# A minibinder for the TRAM domain of RimO

The target, the TRAM domain of the ribosomal protein uS12 methylthiotransferase RimO from Thermus thermophilus: QRFVGKTLEVLVDELPEPGLAVGRTYRDSPGIDGVVYVETDGTVRVGERIPVRILRADTYDLHGVQA

The starting design, a helical minibinder of 94 residues: QNLYEKFGGMTFVEIVRKALKSEEGAKELLRELVKESSYYSKKSAIAIAKLFVYEAPEKFSKEEIEKLLNIIKEAKKSNKSPKEIFEDLLKELN

Computed backbone of the complex, before any changes:
Amino acid sequence: QRFVGKTLEVLVDELPEPGLAVGRTYRDSPGIDGVVYVETDGTVRVGERIPVRILRADTYDLHGVQA
Amino acid sequence: QNLYEKFGGMTFVEIVRKALKSEEGAKELLRELVKESSYYSKKSAIAIAKLFVYEAPEKFSKEEIEKLLNIIKEAKKSNKSPKEIFEDLLKELN
């Protein structure tokens, strides 16, 4: 997948649990609609922009870890 | 809330990894998620379910993992609630 191994900036939309964030890529590219699921250290807040190293991708979404 | 307060100092990802060392641990975590399902949005429940599958132990069969992934895929396209999503995952492991 094109994004795996890359670090993308993710805008955090919600924090379902400590250490897990859900967000979207902060991009100028229209048509990117996927959600990014992010493993975090538990200190992240909604509305924060964080760097995320992408580990996996599925058809619609990305999965990564806070870099 | 009680689950995560009980494990103070551990992130949810760490709790999931610990639970998924066995099929029984996985079932136990899903039962807790069903109990607490009103706490989660659908988006949150999908995120938790995907984490669950991606951290699945090697001991789950390829068929079982595929079925779990199908449950999540269908839940994203449906009007299923967080409770129903976790229940469907738990049922598949039983």

The site spans strands and loops of the target. The strands contribute D13, E14, L20, V22, Y37, E39, R56, D61 and H63, and the loops contribute P16, E17, P18, G19, V35, D58 and Y60.

Every structure here, and every gain, loss or tie, is a computational estimate rather than a measurement. Each candidate is made from the current lead, the best design so far, and compared with it. The first lead is the starting design, which cannot be placed on the target with confidence.

## The binder's central helices and their neighbours

Q: What does Y39F do in the binder's helix 3?

A: The predicted effect is negative. The change removes a hydroxyl and keeps the aromatic ring. Neither version docks reliably, so no contact explains the drop, and Y39 stays.

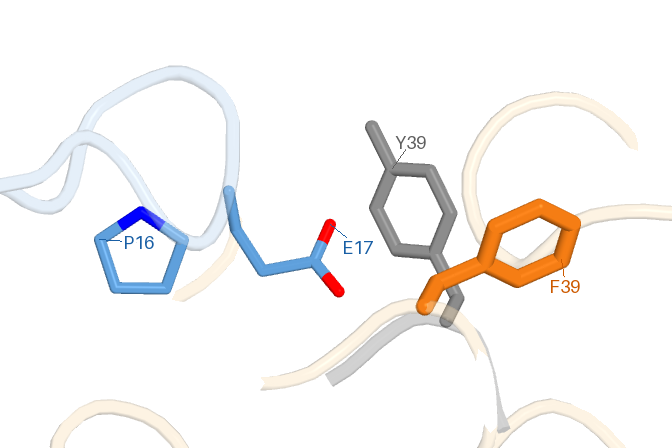
Binder change Y39F with target P16 and E17; in the close-ups, the old side chain is gray, the new one orange and the target's residues blue. In every panel, a dashed line is a polar contact in that particular model; the description keeps to bonds found in a majority of the models.

Q: How does Y54Q, in the binder's helix 4, compare?

A: It scores below the current lead. A broad aromatic side chain becomes a flexible, polar amide. Losing hydrophobic surface may matter, but with both placements uncertain, that is only a guess.

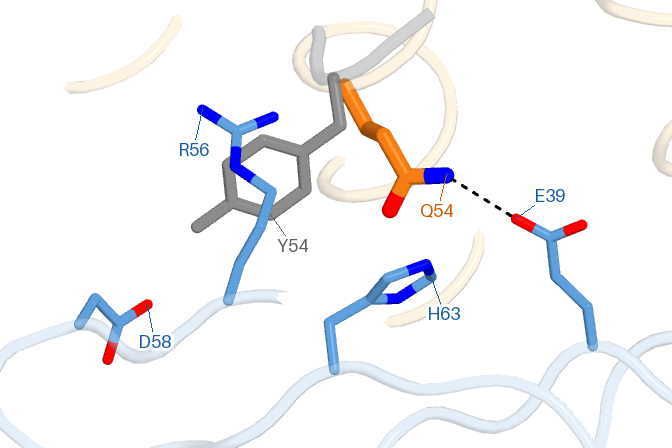
Binder change Y54Q with target E39, R56, D58 and H63.

Q: What follows from S44L, nearer the start of the same helix?

A: It is predicted to weaken binding. Leucine adds hydrophobic bulk and gives up serine's hydrogen-bonding hydroxyl. There is no dependable model of the complex to show which difference counts.

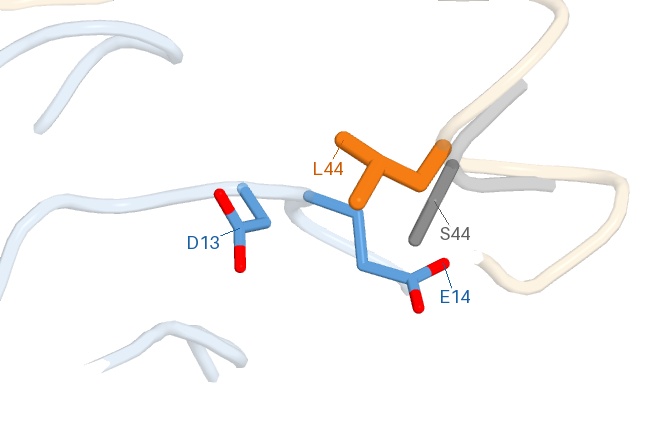
Binder change S44L with target D13 and E14, the two designs superimposed.

Q: How does S44V/K76N fare, with changes in binder helices 4 and 5?

A: The pair scores below the current lead. Valine branches close to the backbone and suits helices only modestly, while asparagine removes a positive charge. The placement remains unresolved, and either change could be responsible.

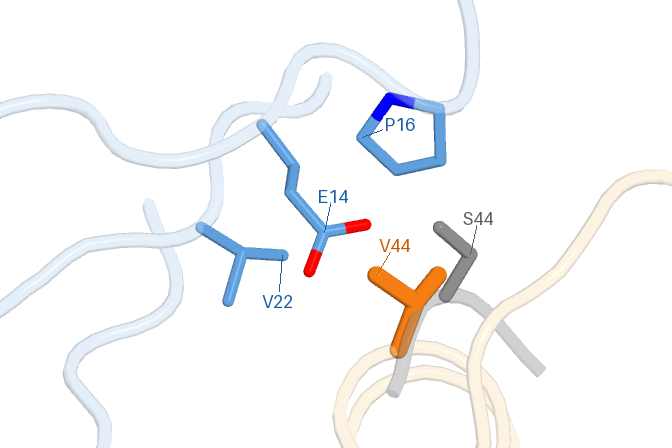
Binder change S44V with target E14, P16 and V22.

Q: What is the effect of S44Y on the binder?

A: The predicted effect is negative. Tyrosine retains a hydroxyl but carries it at the far end of a large ring. Every replacement so far is bulkier than serine, which suggests limited room, although no trustworthy structure confirms it.

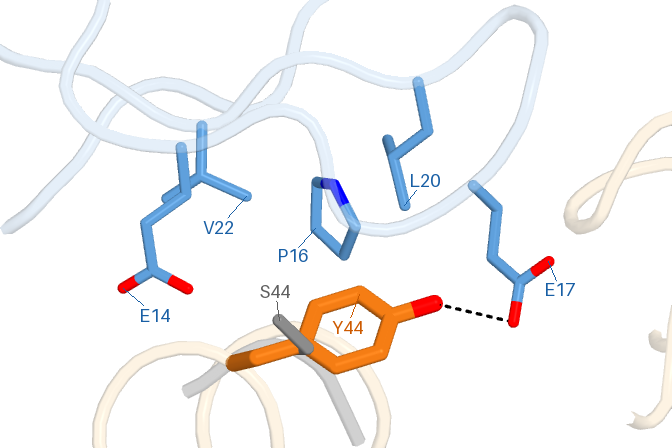
Binder change S44Y with target E14, P16, E17, L20 and V22.

Q: What happens with K50Q/Y54F, both in the binder's helix 4?

A: The candidate scores about level with the current lead and is not kept. It gives up a charge and a hydroxyl, and its position on the target is still uncertain. A tie between two such designs says little about either residue.

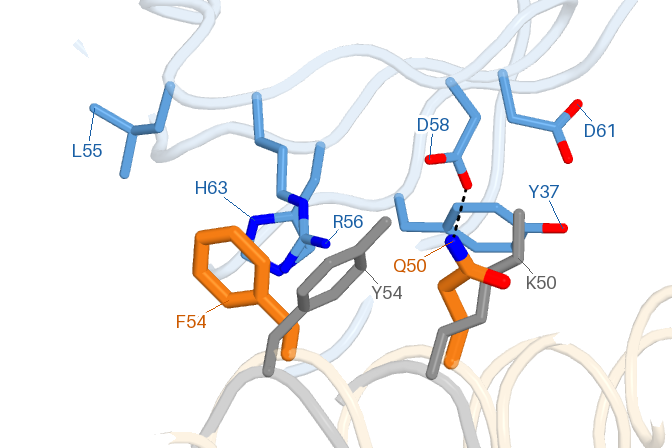
Binder changes K50Q/Y54F with target Y37, L55, R56, D58, D61 and H63.

Q: Where does F12Y/S44F land, changing binder helices 2 and 4?

A: It scores below the current lead, again without a reliable placement. The result fits the pattern of larger residues faring poorly at binder position 44, but it cannot tell us what F12Y does alone. The starting design remains the lead.

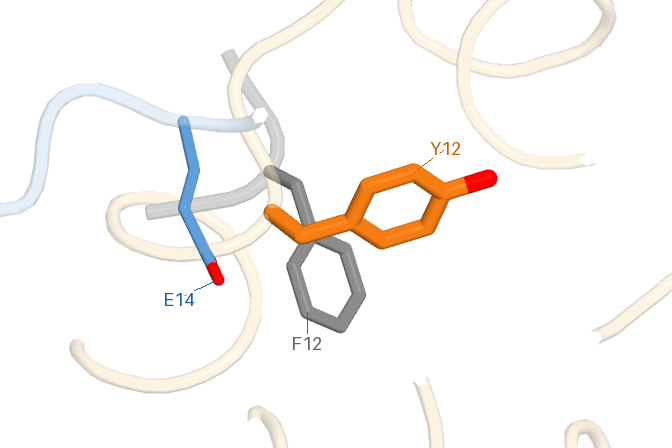
Binder change F12Y with target E14, the two designs superimposed.

## Around the target's P16–G19 loop

Q: What does Y4F/V13K do in binder helices 1 and 2?

A: It is predicted to strengthen binding and becomes the current lead. The binder now adopts a well-defined position. Its F4 rests against target P18 and forms a hydrogen bond, involving backbone atoms, with target E17. Its K13 lies along target E39 and makes a salt bridge with it.

Lysine offers reach and a complementary charge that valine lacks, while proline's ring is a natural partner for phenylalanine. Both changes are plausible contributors, and both are carried forward.

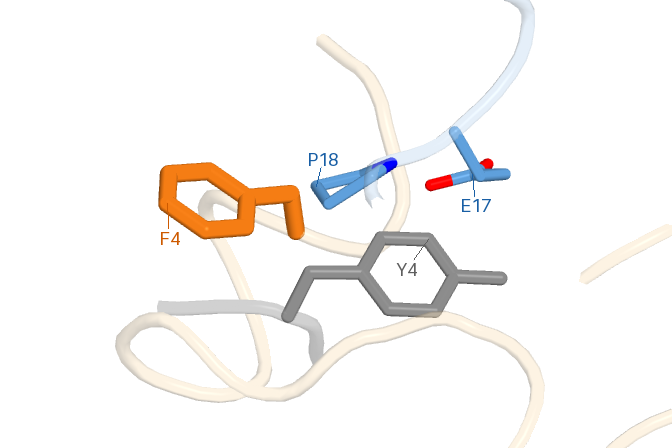
Binder change Y4F with target E17 and P18.

Q: How does Y39F/Y40R compare, at the end of binder helix 3 and in the following loop?

A: The predicted effect is neutral, so the lead stands. Binder Y39 only grazes target P16, and F39 makes no lasting contact. Binder Y40 lies against target P16 and E17 and hydrogen-bonds to E17, whereas R40 forms a salt bridge with E17 and a hydrogen bond to the P16 backbone.

Elsewhere, binder I48 meets target P16 and E17, and binder L51 meets target L20, but binder F4 loses its hydrogen bond. These gains and losses may roughly cancel.

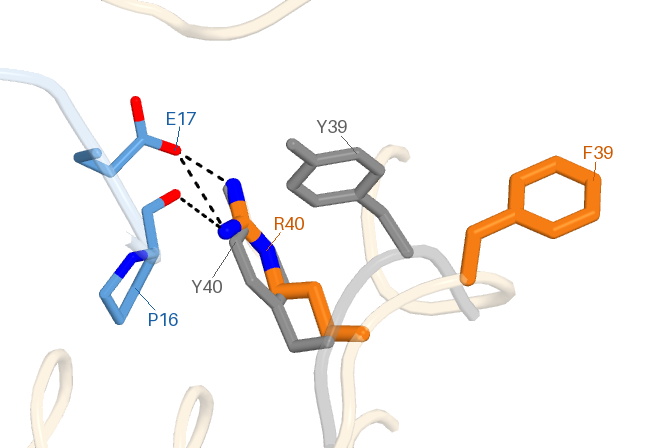
Binder changes Y39F/Y40R with target P16 and E17.

Q: What comes of M10Q/F12M, in the binder's helix 2 and the loop before it?

A: The candidate scores below the current lead, and its placement becomes uncertain. In the lead, binder M10 just brushes target P18, while binder F12 sits against target E17 and pairs with P18 through a backbone-to-backbone hydrogen bond. Methionine could make that bond too, but the ring may help hold the backbone in position. M10Q could also contribute to the loss.

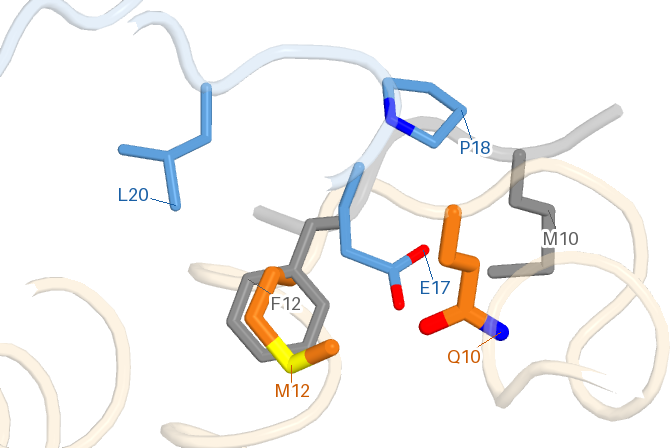
Binder changes M10Q/F12M with target E17, P18 and L20.

## The target's strands around Y37, E39 and R56

Q: How does A47V/Y54L fare in the binder's helix 4?

A: It is predicted to weaken binding, and the complex is no longer modelled with confidence. In the lead, binder A47 nestles against target Y37 and binder Y54 leans on target R56. Valine may crowd a close fit, or leucine may cover the arginine less well than tyrosine. The pair does not separate these possibilities.

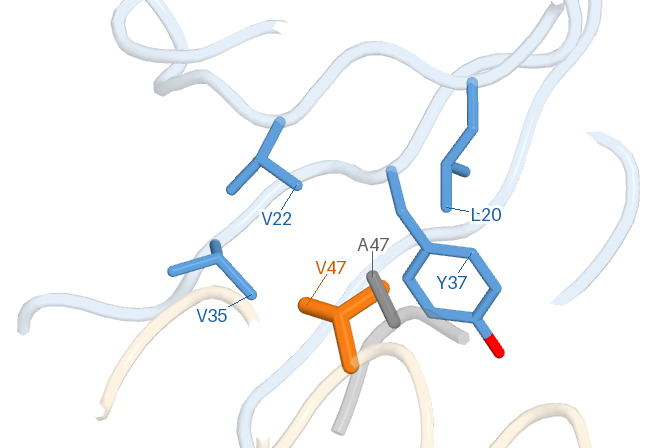
Binder change A47V with target L20, V22, V35 and Y37.

Q: What does P57E do at the far end of that helix?

A: The predicted effect is positive, and E57 joins the current lead. Binder P57 has no persistent target contact, but glutamate forms a salt bridge with target R56, a positive charge in a largely acidic site. That pairing probably explains the gain, which comes even though binder F4 loses its contacts with target E17 and P18, and binder K76 leaves target Y60.

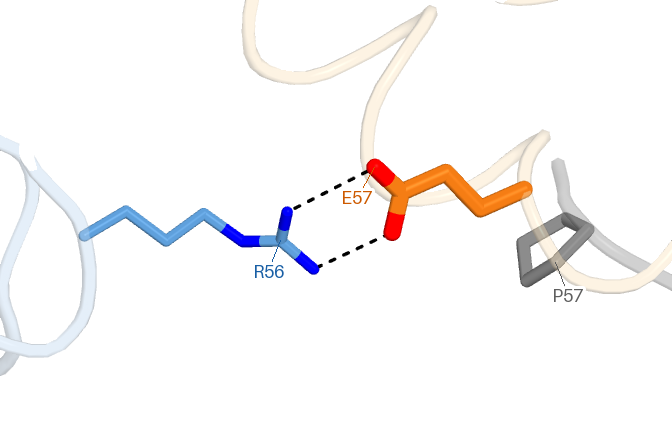
Binder change P57E with target R56.

Q: What is the outcome of E55D, also in binder helix 4?

A: It scores below the current lead, so E55 stays. Binder E55 sits near the like charge of target E39, and the shorter aspartate makes no stable target contact. Binder F4 regains its contacts, and binder N2 reaches target E17. However, binder T11 parts from target G19, and binder Y54 from target H63.

Those losses, or aspartate's poorer fit in a helix, may outweigh any relief from repulsion.

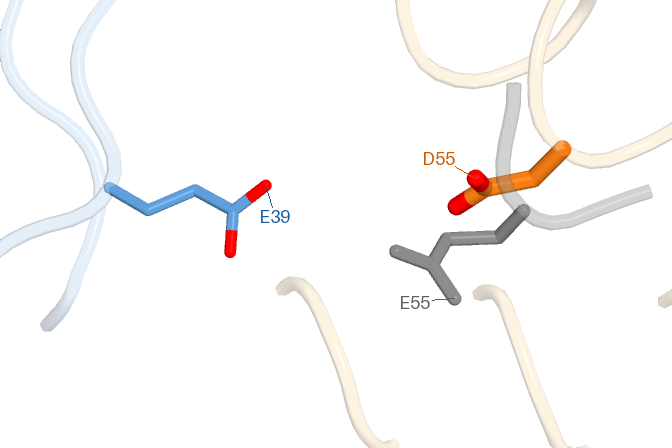
Binder change E55D with target E39.

Q: How does K13E/A47K compare, with changes in binder helices 2 and 4?

A: The predicted effect is strongly negative, and the binder loses its defined position. K13E puts a negative charge where the lead has a salt bridge with target E39. A47K puts a long, charged chain where a methyl group meets target Y37. Repulsion and crowding are both plausible, though their shares are unknown.

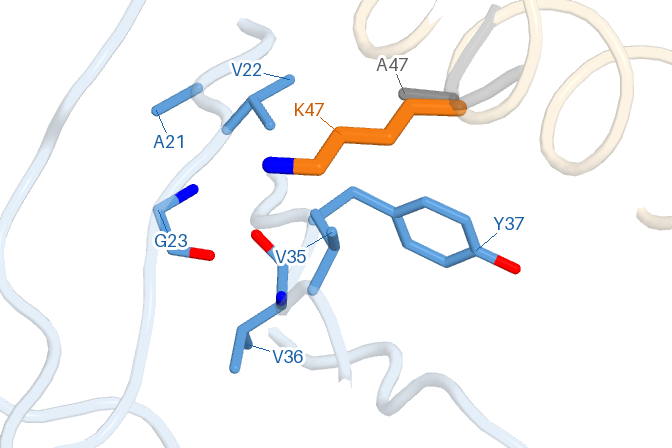
Binder change A47K with target V22, V35, Y37 and their neighbours, the two designs superimposed.

## Target E17 and the surface by R56 and H63

Q: What does E36R do in the binder's helix 3?

A: It is predicted to strengthen binding and is carried into the current lead. Binder E36 has no regular partner on the target, whereas R36 forms a salt bridge with target E17. Arginine's length and positive charge probably suit this acidic loop better than another carboxylate does.

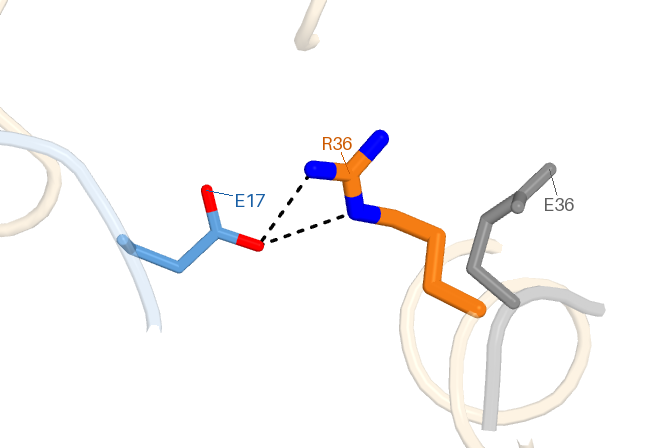
Binder change E36R with target E17.

Q: What is the result of F12Y/Y54M, in binder helices 2 and 4?

A: The pair scores above the current lead and replaces it. Binder Y12 preserves the contact with target E17 and the backbone hydrogen bond with target P18. Binder Y54 touches target Y37 and R56, while M54 lies against R56 and H63. Binder F4 also settles against target E17.

Methionine is hydrophobic, unlike glutamine, and unbranched, unlike leucine, so it may mould itself better to this surface. Neither change is tested alone, so the credit belongs to the pair.

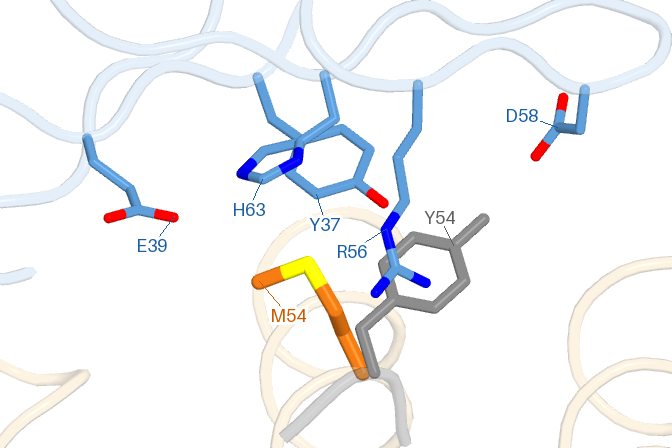
Binder change Y54M with target Y37, E39, R56, D58 and H63.

## The whole interface

The best design overall carries Y4F/F12Y/V13K/E36R/Y54M/P57E. It scores far above the starting design, and its interface is predicted with confidence.

Its sequence is: QNLFEKFGGMTYKEIVRKALKSEEGAKELLRELVKRSSYYSKKSAIAIAKLFVMEAEEKFSKEEIEKLLNIIKEAKKSNKSPKEIFEDLLKELN

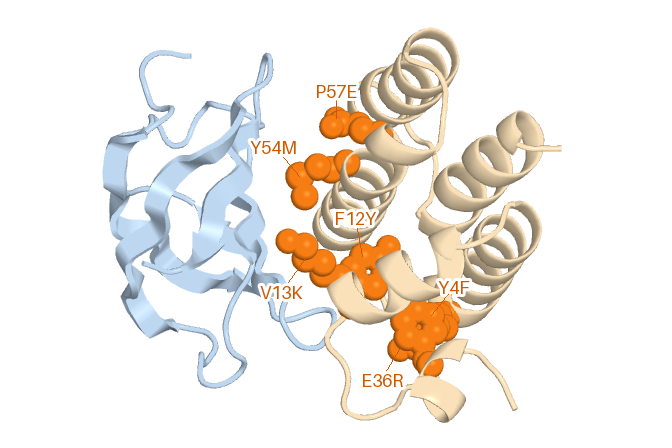
The whole final complex, with the target pale blue, the binder pale orange and the side chains that differ from the start shown as orange spheres.

## What this target wants from a binder

The predictions favor matching charges locally. Binder K13 pairs with target E39, binder R36 with target E17, and binder E57 with target R56. The last two have the clearest support, since each comes from a single change. Lysines present from the start complete the pattern: binder K43 pairs with target D13, K50 with target D58 and D61, and K76 with target D61.

At the target's P16–G19 loop, the models favor aromatic residues at binder positions 4, 12 and 40, with binder T11 against target P18 and G19. Arginine at position 40 ties with tyrosine when accompanied by Y39F.

Along the strands, the predictions favor small side chains at close contacts. Binder S41 and S44 hydrogen-bond to target E14, S44 also touches target P16, and binder A47 fits against target Y37. Farther along the helix, binder M54 offers flexible hydrophobic cover for target R56 and H63.

The predictions argue against extra bulk at binder position 44 and against shortening E55 to aspartate. They also caution against enlarging A47, removing the ring at position 12 or reversing the charge of K13, though each of those is tested only alongside another change.